Q: The target is the U6 snRNA-associated Sm-like protein LSm1 from Chytridiomycetes: MDSFLPGAASLVDCVDKKLLVILRDGRKLIGYLRSYDQFANLVLQDTMERMYHNDTYGEEYRGMFVVRGENVVLLGELDEEREAMHLRSLREVPSAEINAIVKKEAEARKQMDLVTGKILHARGFCVDFAETDHY

The starting binder is a nanobody: QVQLQESGGGLVQAGGSLRLSCAASGSLSGILAMGWYRQAPGKQRELVAAITDTGTTVYANSVKGRFTISRDNAANTVYLQMNSLKPEDTAVYYCNVIKSISGSTTEQYWGQGTQVTVSS

Computed backbone of the complex, before any changes:
């Protein structure tokens, strides 16, 4: 992937700015860029991880947070005015509620993957070396 | 897979305006963000603006206040309104989509690029 990270020159314009960072695993971080290196490894301060579900959102404070450049898929200066307007349309809930929903959805996806594997096995497709059943 | 169709580039005089459009089609579940990058000759591709699936917007410092990103969710189309254009904005502009795959990984999709040239 040759173009999903900003170059070092553009990062100099972001020092001490409040950034949105989206990671390769889909996590969204908001924090102040305090330092970076040539590989876009970042040190963020006052970092919040923000999670969304339908018309709700939650935040979890991470403090000083180091982000490896290889995990960054989006980095840009947050538009605080538009963000404030957007958040007014959402209801803030404890992050534990959103974490519970994410855990439930991940478990449902895991169970669907197991069912899909069982269906493929029964139709003569090998999914792996060991038969996988869900209980 | 996501297919991206860009339009709206061209030649414009400094101080002028252009509006870029990018329509996404194909497998559109799991989009995390849509946006625009640009690449001038001899430079690295850089973020211009992005809008997330929840409406959060981000901008490069060099375009803040001049460019506005917006999204039509029903049409899966992202727009970049570029005002007060400068010769330094001359670049190929690429549409980008970031999509979540399997809940734990992401993929990026790119358009073919559209040339924006700002003459002095």
């Amino acid at each position: 992937m040759d173009s999903f990270l900003p170059g070092a020159a553009s990062l100099v314009d972001c020092v001490d700015k409040k950034l949105l960072v989206i990671l390769r695993d889909g996590r969204k971080l908001i924090g102040y860029l305090r330092s970076y290196d040539q590989f876009a490894n970042l040190v963020l301060q006052d970092t919040m991880e923000r999670m969304y579900h339908n018309d709700t959102y939650g935040e979890e404070y991470r403090g000083m947070f180091v982000v490896r450049g290889e995990n960054v898929v989006l980095l840009g200066e947050l538009d605080e005015e538009r963000e404030a307007m957007h958040l007014r349309s959402l209801r803030e809930v404890p992050s534990a509620e959103i974490n519970a929903i994410v855990k439930k959805e991940a478990e449902a996806r895991k169970q669907m993957d197991l069912v899909t594997g069982k269906i493929l096995h029964a139709r003569g497709f090998c999914v792996d070396f060991a038969e996988t059943d869900h209980y | 897979q996501v297919q991206l169709q860009e339009s709206g580039g061209g030649l414009v005089q400094a101080g002028g305006s252009l509006r870029l459009s990018c329509a996404a089609s194909g497998s559109l579940s799991g989009i995390l963000a849509m946006g625009w990058y640009r690449q001038a000759p001899g430079k690295q591709r850089e973020l211009v603006a992005a809008i997330t699936d929840t409406g959060t917007t981000v901008y490069a410092n060099s375009v803040k206040g001049r460019f506005t990103i917006s999204r039509d969710n029903a049409a899966n189309t992202v727009y970049l309104q570029m005002n007060s254009l400068k010769p330094e904005d001359t670049a190929v502009y690429y549409c980008n989509v970031i999509k979540s795959i399997s809940g734990s990984t992401t993929e990026q999709y790119w358009g073919q690029g559209t040339q924006v040239t700002v003459s002095s």

Where do they meet?

A: The site spans target strands carrying Leu20, Ile22, Lys28 and Val73 to Glu77, loop residues Phe4 and Arg24, and a helix bearing Arg82, Glu83 and His86. Numbering is sequential along each chain, not by antibody convention. All structures and outcomes here are computed rather than measured.

Q: Binder Ile51, in CDR2, has no steady target contact. Does the Ile51Asp variant hold on as well as before?

A: Yes, it is predicted to hold better, and becomes the current lead. Asp51 makes no steady contact either. Binder Thr54 gains packing against target Lys28, so the benefit may be indirect.

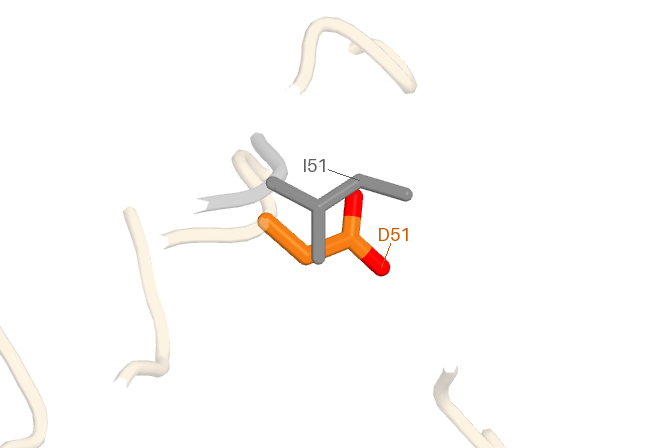
Ile51Asp, with the old side chain gray and the new one orange; target residues, blue in close-ups, are too distant to appear here. Only one of the repeated predictions is pictured each time, with dashes for its possible hydrogen bonds; the description keeps to bonds found in a majority of the models.

Q: CDR3's Gln108 rests against target Phe4. How would binding shift with Gln108Trp?

A: It would probably not shift, so the lead stays. Tryptophan reaches target Asp2, Phe4 and Val73, but the binder repositions, and contacts gained and lost elsewhere may cancel.

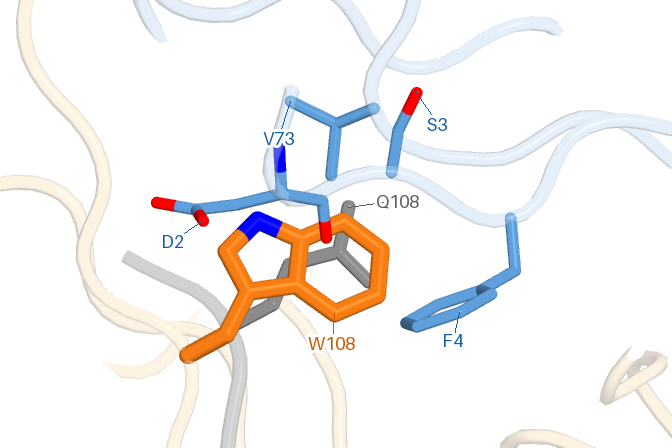
Gln108Trp beside target Asp2, Ser3, Phe4 and Val73.

Q: CDR1's Leu32 grazes target Ile22, Gly26 and Lys28. How does Leu32Glu rate?

A: Very harmful, most likely. Glu32 forms a salt bridge with target Lys28, while binder Asp53 loses its own and Thr54 loses its packing there. The new charge seems to displace a better arrangement.

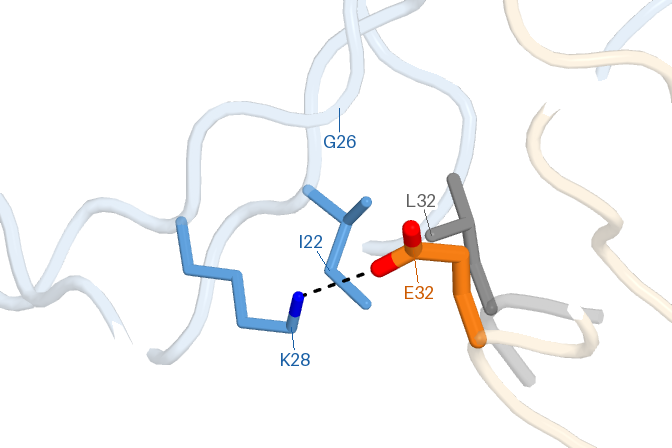
Leu32Glu beside target Ile22, Gly26 and Lys28.

Q: CDR2's Thr54 contacts target Lys28 and Tyr52, with a backbone hydrogen bond to His86. Would Thr54Ser raise or lower predicted binding?

A: Raise it, most likely, and this becomes the current lead. Serine keeps the Tyr52 and His86 interactions but drops Lys28. Threonine's methyl appears dispensable, though the contacts don't explain the gain.

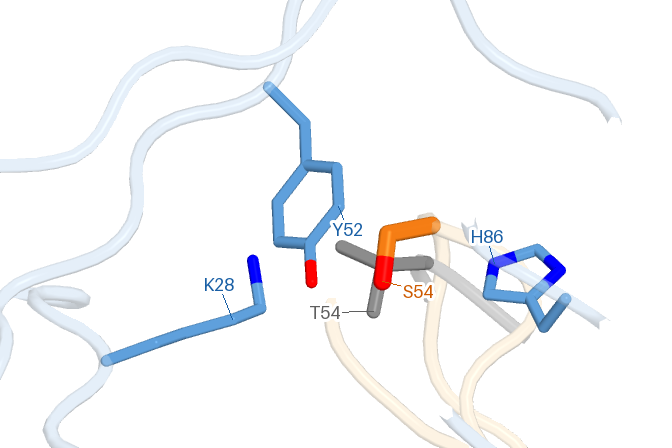
Thr54Ser with target Lys28, Tyr52 and His86.

Q: CDR2's Thr57 just brushes target Arg82. What is the effect of Thr57Trp?

A: Unfavourable: predicted binding suffers. Tryptophan lies against target Arg82, Glu83 and His86 and bonds backbone to backbone with Asp79. However, binder Thr56 loses its hydrogen bond to target Glu83, which may help outweigh the added packing.

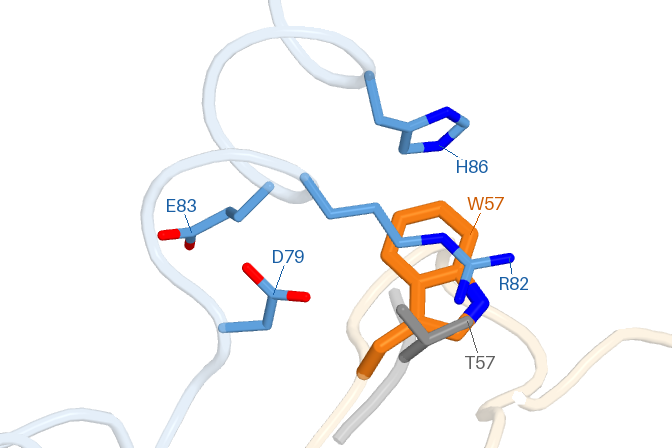
Thr57Trp with target Asp79, Arg82, Glu83 and His86.

Q: In CDR3, Ser104 skims target Arg24 and Asp25, while Thr106 packs against Arg24 and hydrogen-bonds to its backbone. Gain, loss or no change from Ser104Phe with Thr106Val?

A: A large predicted loss, with no reliable bound structure. Phenylalanine adds bulk and valine removes a hydroxyl; either could be responsible.

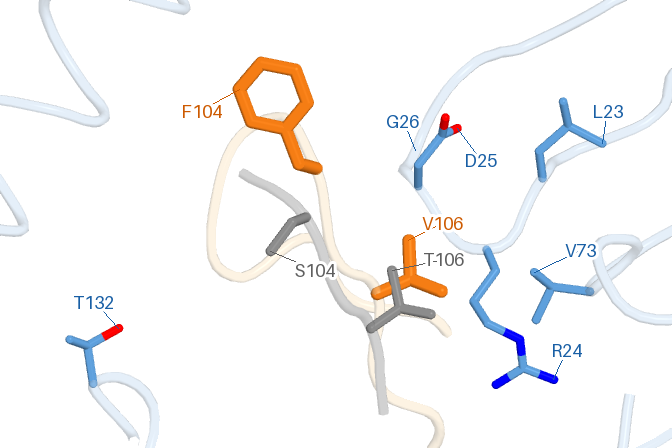
Ser104Phe and Thr106Val near target Arg24, Asp25 and Val73.

Q: CDR2's Asp53 forms a salt bridge with target Lys28. Does the Asp53Pro variant hold on as well?

A: No, it is predicted to hold far less well, and cannot be placed with confidence. Proline removes the charge and constrains the backbone, and both may matter.

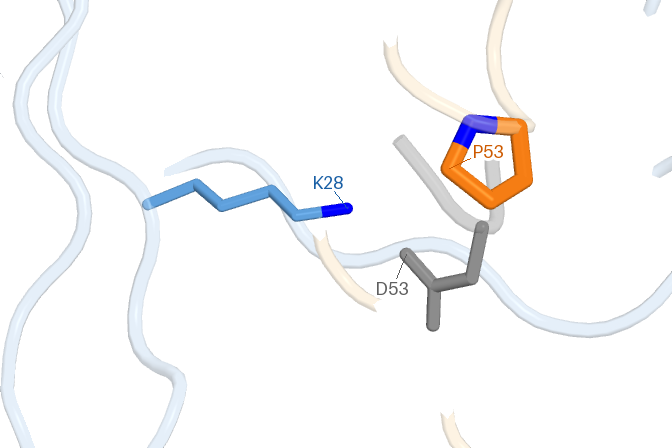
Asp53Pro beside target Lys28.

Q: Binder Thr106 grips the backbone of target Arg24. How would binding shift with Thr106Asp alone?

A: It is predicted to weaken greatly, and no convincing complex emerges. Despite the nearby arginine, a carboxylate may be a poor fit against backbone where a small, neutral side chain sat.

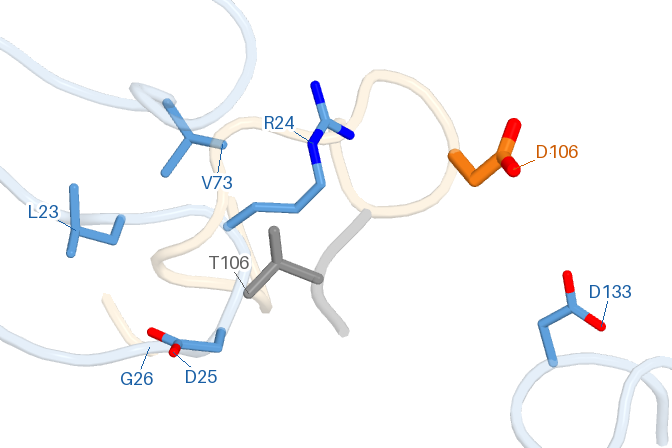
Thr106Asp, laid onto the earlier design's pose, near target Arg24, Asp25, Val73 and Asp133.

Q: CDR2's Tyr59 leans on target Arg82, and binder Gln108 on target Phe4. How does Tyr59Ala with Gln108Trp rate?

A: Beneficial, most likely, and both enter the current lead. Ala59 bonds backbone to backbone with target Glu77, and Trp108 meets target Val73. CDR2 gains packing against target Leu20, Ile22 and Lys28, though binder Thr106 loses its hydrogen bonds to Arg24. Gln108Trp alone was neutral earlier, hinting that the smaller residue 59 helps CDR2 settle, but the mutations may act together.

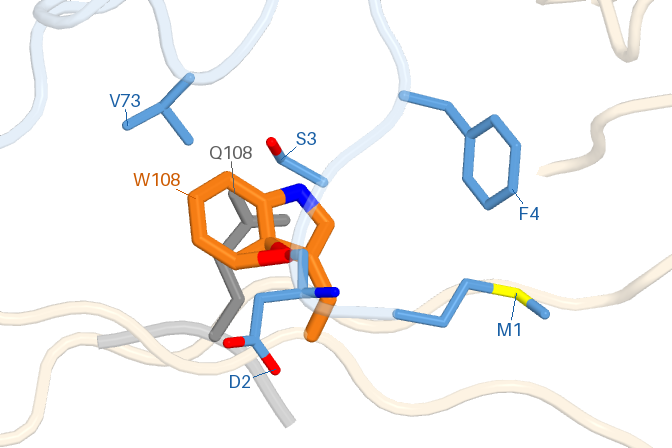
Gln108Trp, one of the paired mutations, near target Phe4 and Val73.

Q: CDR2's Thr56 touches target Leu20 and Glu83 and hydrogen-bonds to Tyr52 and Glu83. Would Thr56Val raise or lower the computed binding?

A: Lower it, most likely. Valine only grazes target Leu20, Tyr52, Leu78 and His86. It matches threonine's size but cannot make those hydrogen bonds, suggesting that the hydroxyl matters.

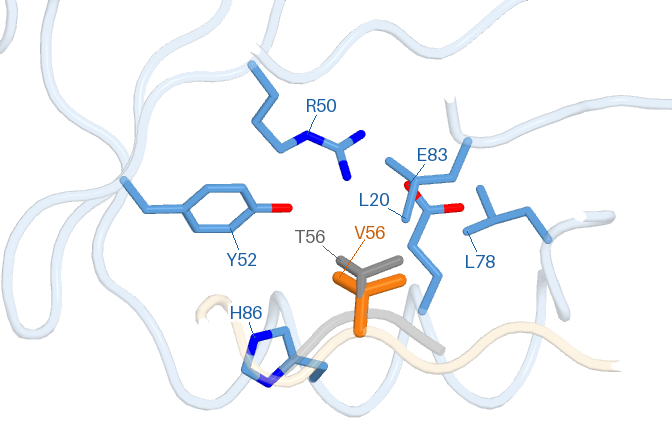
Thr56Val among target Leu20, Tyr52, Glu83 and His86.

Q: CDR3's Gly103 lightly touches target Arg24 and Asp25. What is the effect of Gly103Pro?

A: Neutral: predicted binding is essentially unaltered, and the lead stays. Proline makes the same faint contacts, so this spot seems to tolerate a stiffer backbone.

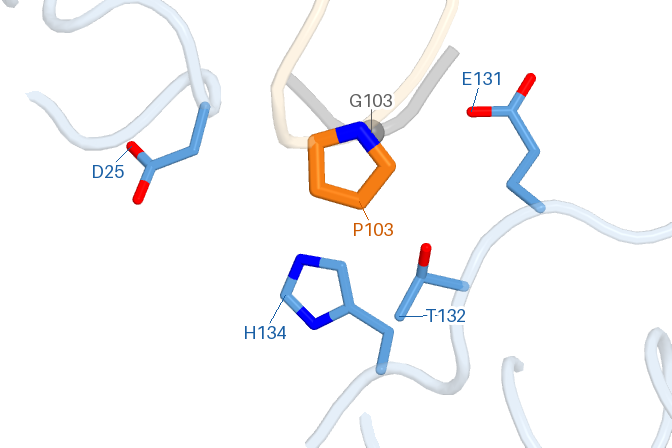
Gly103Pro near target Asp25, Glu131, Thr132 and His134.

Q: CDR2's Gly55 scarcely reaches target His86. Gain, loss or no change from Gly55Asp?

A: A predicted loss, although aspartate now packs against His86. The contacts don't explain it; perhaps the loop needs glycine's flexibility.

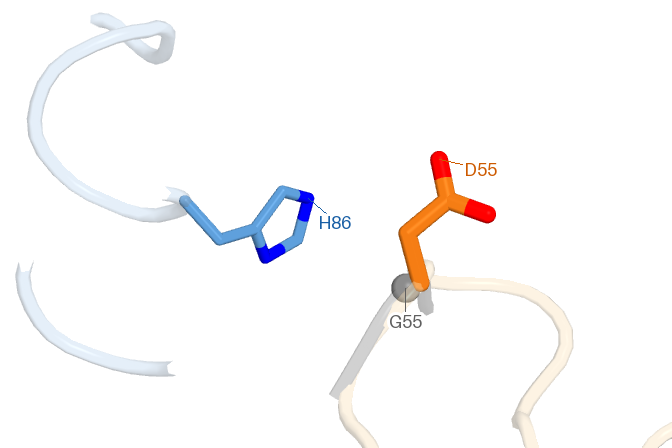
Gly55Asp beside target His86.

Q: CDR2's Thr52 sits against target Ile22. Does the Thr52Asp variant hold on as well?

A: Yes, about as well in the predictions, so the lead stays. Asp52 forms a salt bridge with target Lys28, possibly offset by lost contacts at binder Ser54 and Thr56, including the hydrogen bond to target Glu83.

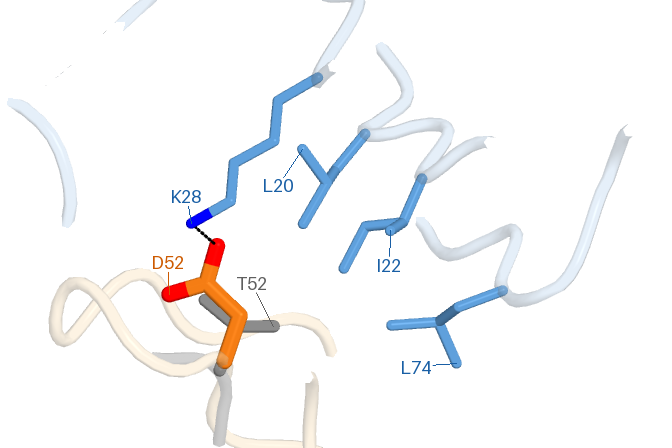
Thr52Asp with target Leu20, Ile22, Lys28 and Leu74.

Q: Binder Trp108 lies against target Val73. How would binding shift with Trp108His?

A: It would probably not shift, and tryptophan stays. Histidine contacts target Phe4 while binder Thr106 picks up Val73, which may compensate.

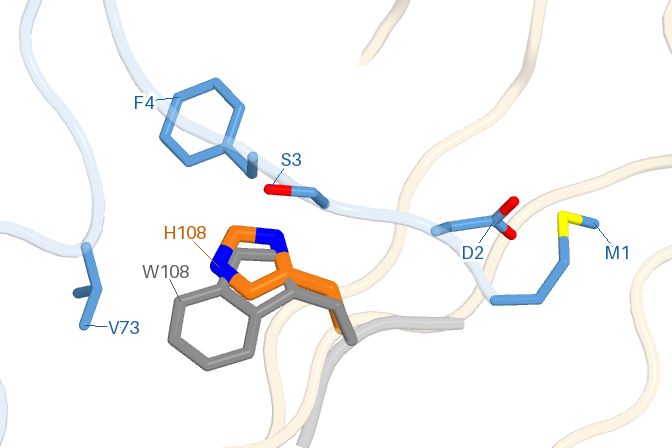
Trp108His near target Phe4 and Val73.

Q: Binder Ala59 shares a backbone hydrogen bond with target Glu77. How does Ala59Ser rate?

A: Neutral, most likely, and alanine stays. Serine keeps that bond, and its hydroxyl appears to add nothing.

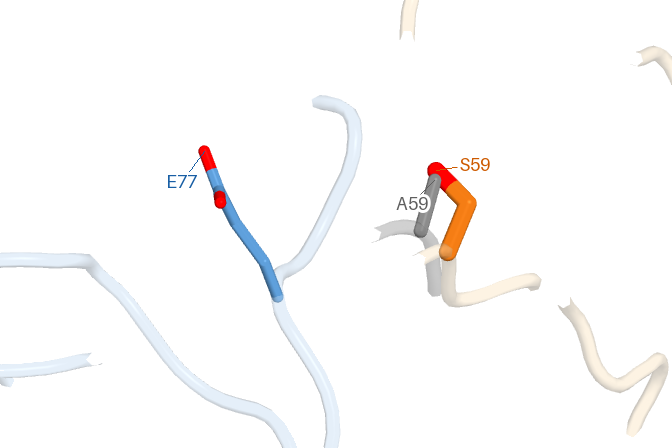
Ala59Ser beside target Glu77.

Q: CDR2's Ala50 nestles against target Leu74. Would Ala50Pro raise or lower the expected binding?

A: Lower it sharply, most likely, leaving no dependable binding arrangement. Proline lacks a backbone amide hydrogen and may distort the strand leading into CDR2.

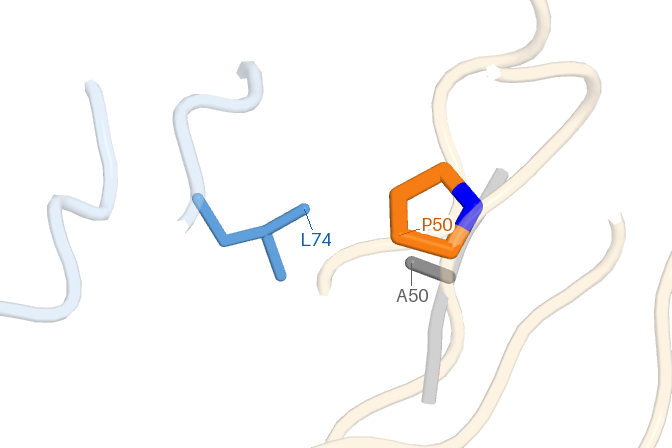
Ala50Pro beside target Leu74.

Q: Binder Thr106 and Trp108 contact target Arg24 and Val73, respectively. What is the effect of Thr106Ile with Trp108Leu?

A: Strongly unfavourable: predicted binding suffers badly. Ile106 touches target Arg24 and Val73, while Leu108 meets target Ser3. The loss fits the other replacements of Thr106, but cannot be pinned on either mutation.

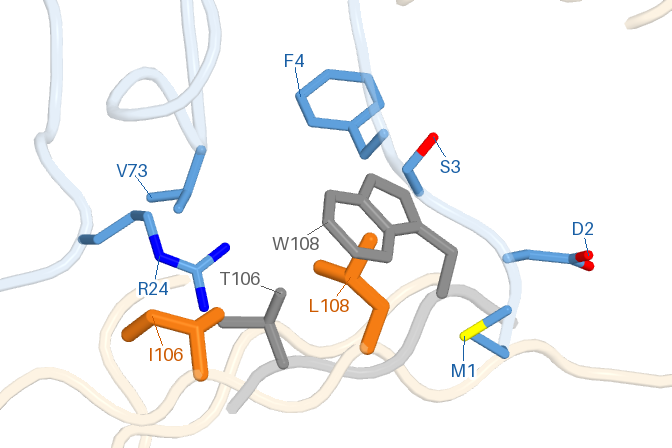
Thr106Ile and Trp108Leu near target Ser3, Phe4, Arg24 and Val73.

Q: Binder Thr52 still rests on target Ile22. Gain, loss or no change from Thr52Glu?

A: No change is predicted. Glutamate keeps Ile22 and adds packing and a salt bridge with target Lys28. As with aspartate, binder Ser54 and Thr56 lose contacts, suggesting an even trade.

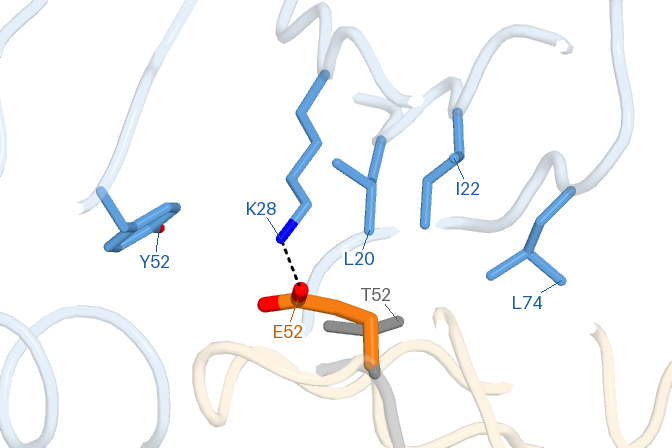
Thr52Glu with target Leu20, Ile22 and Lys28.

Q: Which design is best overall?

A: The one carrying Ile51Asp, Thr54Ser, Tyr59Ala and Gln108Trp. It has a confidently modelled interface and is predicted to bind far better than the start: QVQLQESGGGLVQAGGSLRLSCAASGSLSGILAMGWYRQAPGKQRELVAADTDSGTTVAANSVKGRFTISRDNAANTVYLQMNSLKPEDTAVYYCNVIKSISGSTTEWYWGQGTQVTVSS

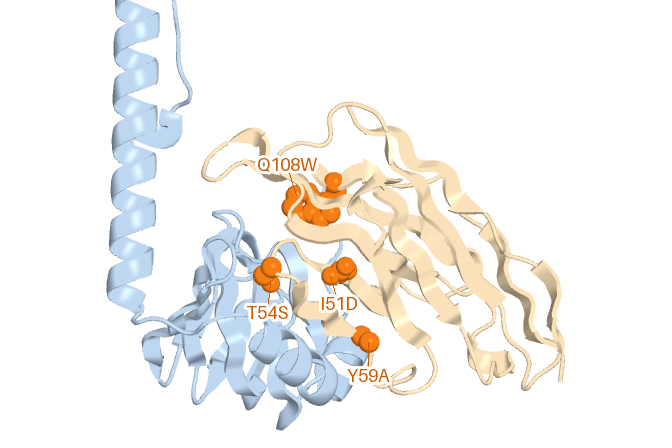
The final complex, with the target pale blue, the binder pale orange and side chains that differ from the start as orange spheres.

Q: What does this target want from a binder?

A: The predictions favour a CDR2 of compact side chains: Asp53 pairing with target Lys28, Ser54 beside target Tyr52, and the Thr56 hydroxyl bonding to target Tyr52 and Glu83. They also favour aspartate at 51, glycine at 55, and alanine or serine at 59.

In the model, binder Leu47, Ala50, Val58 and Ile98 cover the hydrophobic patch of target Leu20, Val73 and Leu74. Framework Tyr37 and Trp110 meet target Phe4, and binder Lys64 pairs with target Glu77. In CDR3, threonine is favoured at 106, whereas 108 accepts glutamine, tryptophan or histidine.

The predictions argue against proline at binder positions 50 or 53, tryptophan at 57, and an acid at 32 competing for target Lys28. An added contact seems to bring little when it costs existing ones.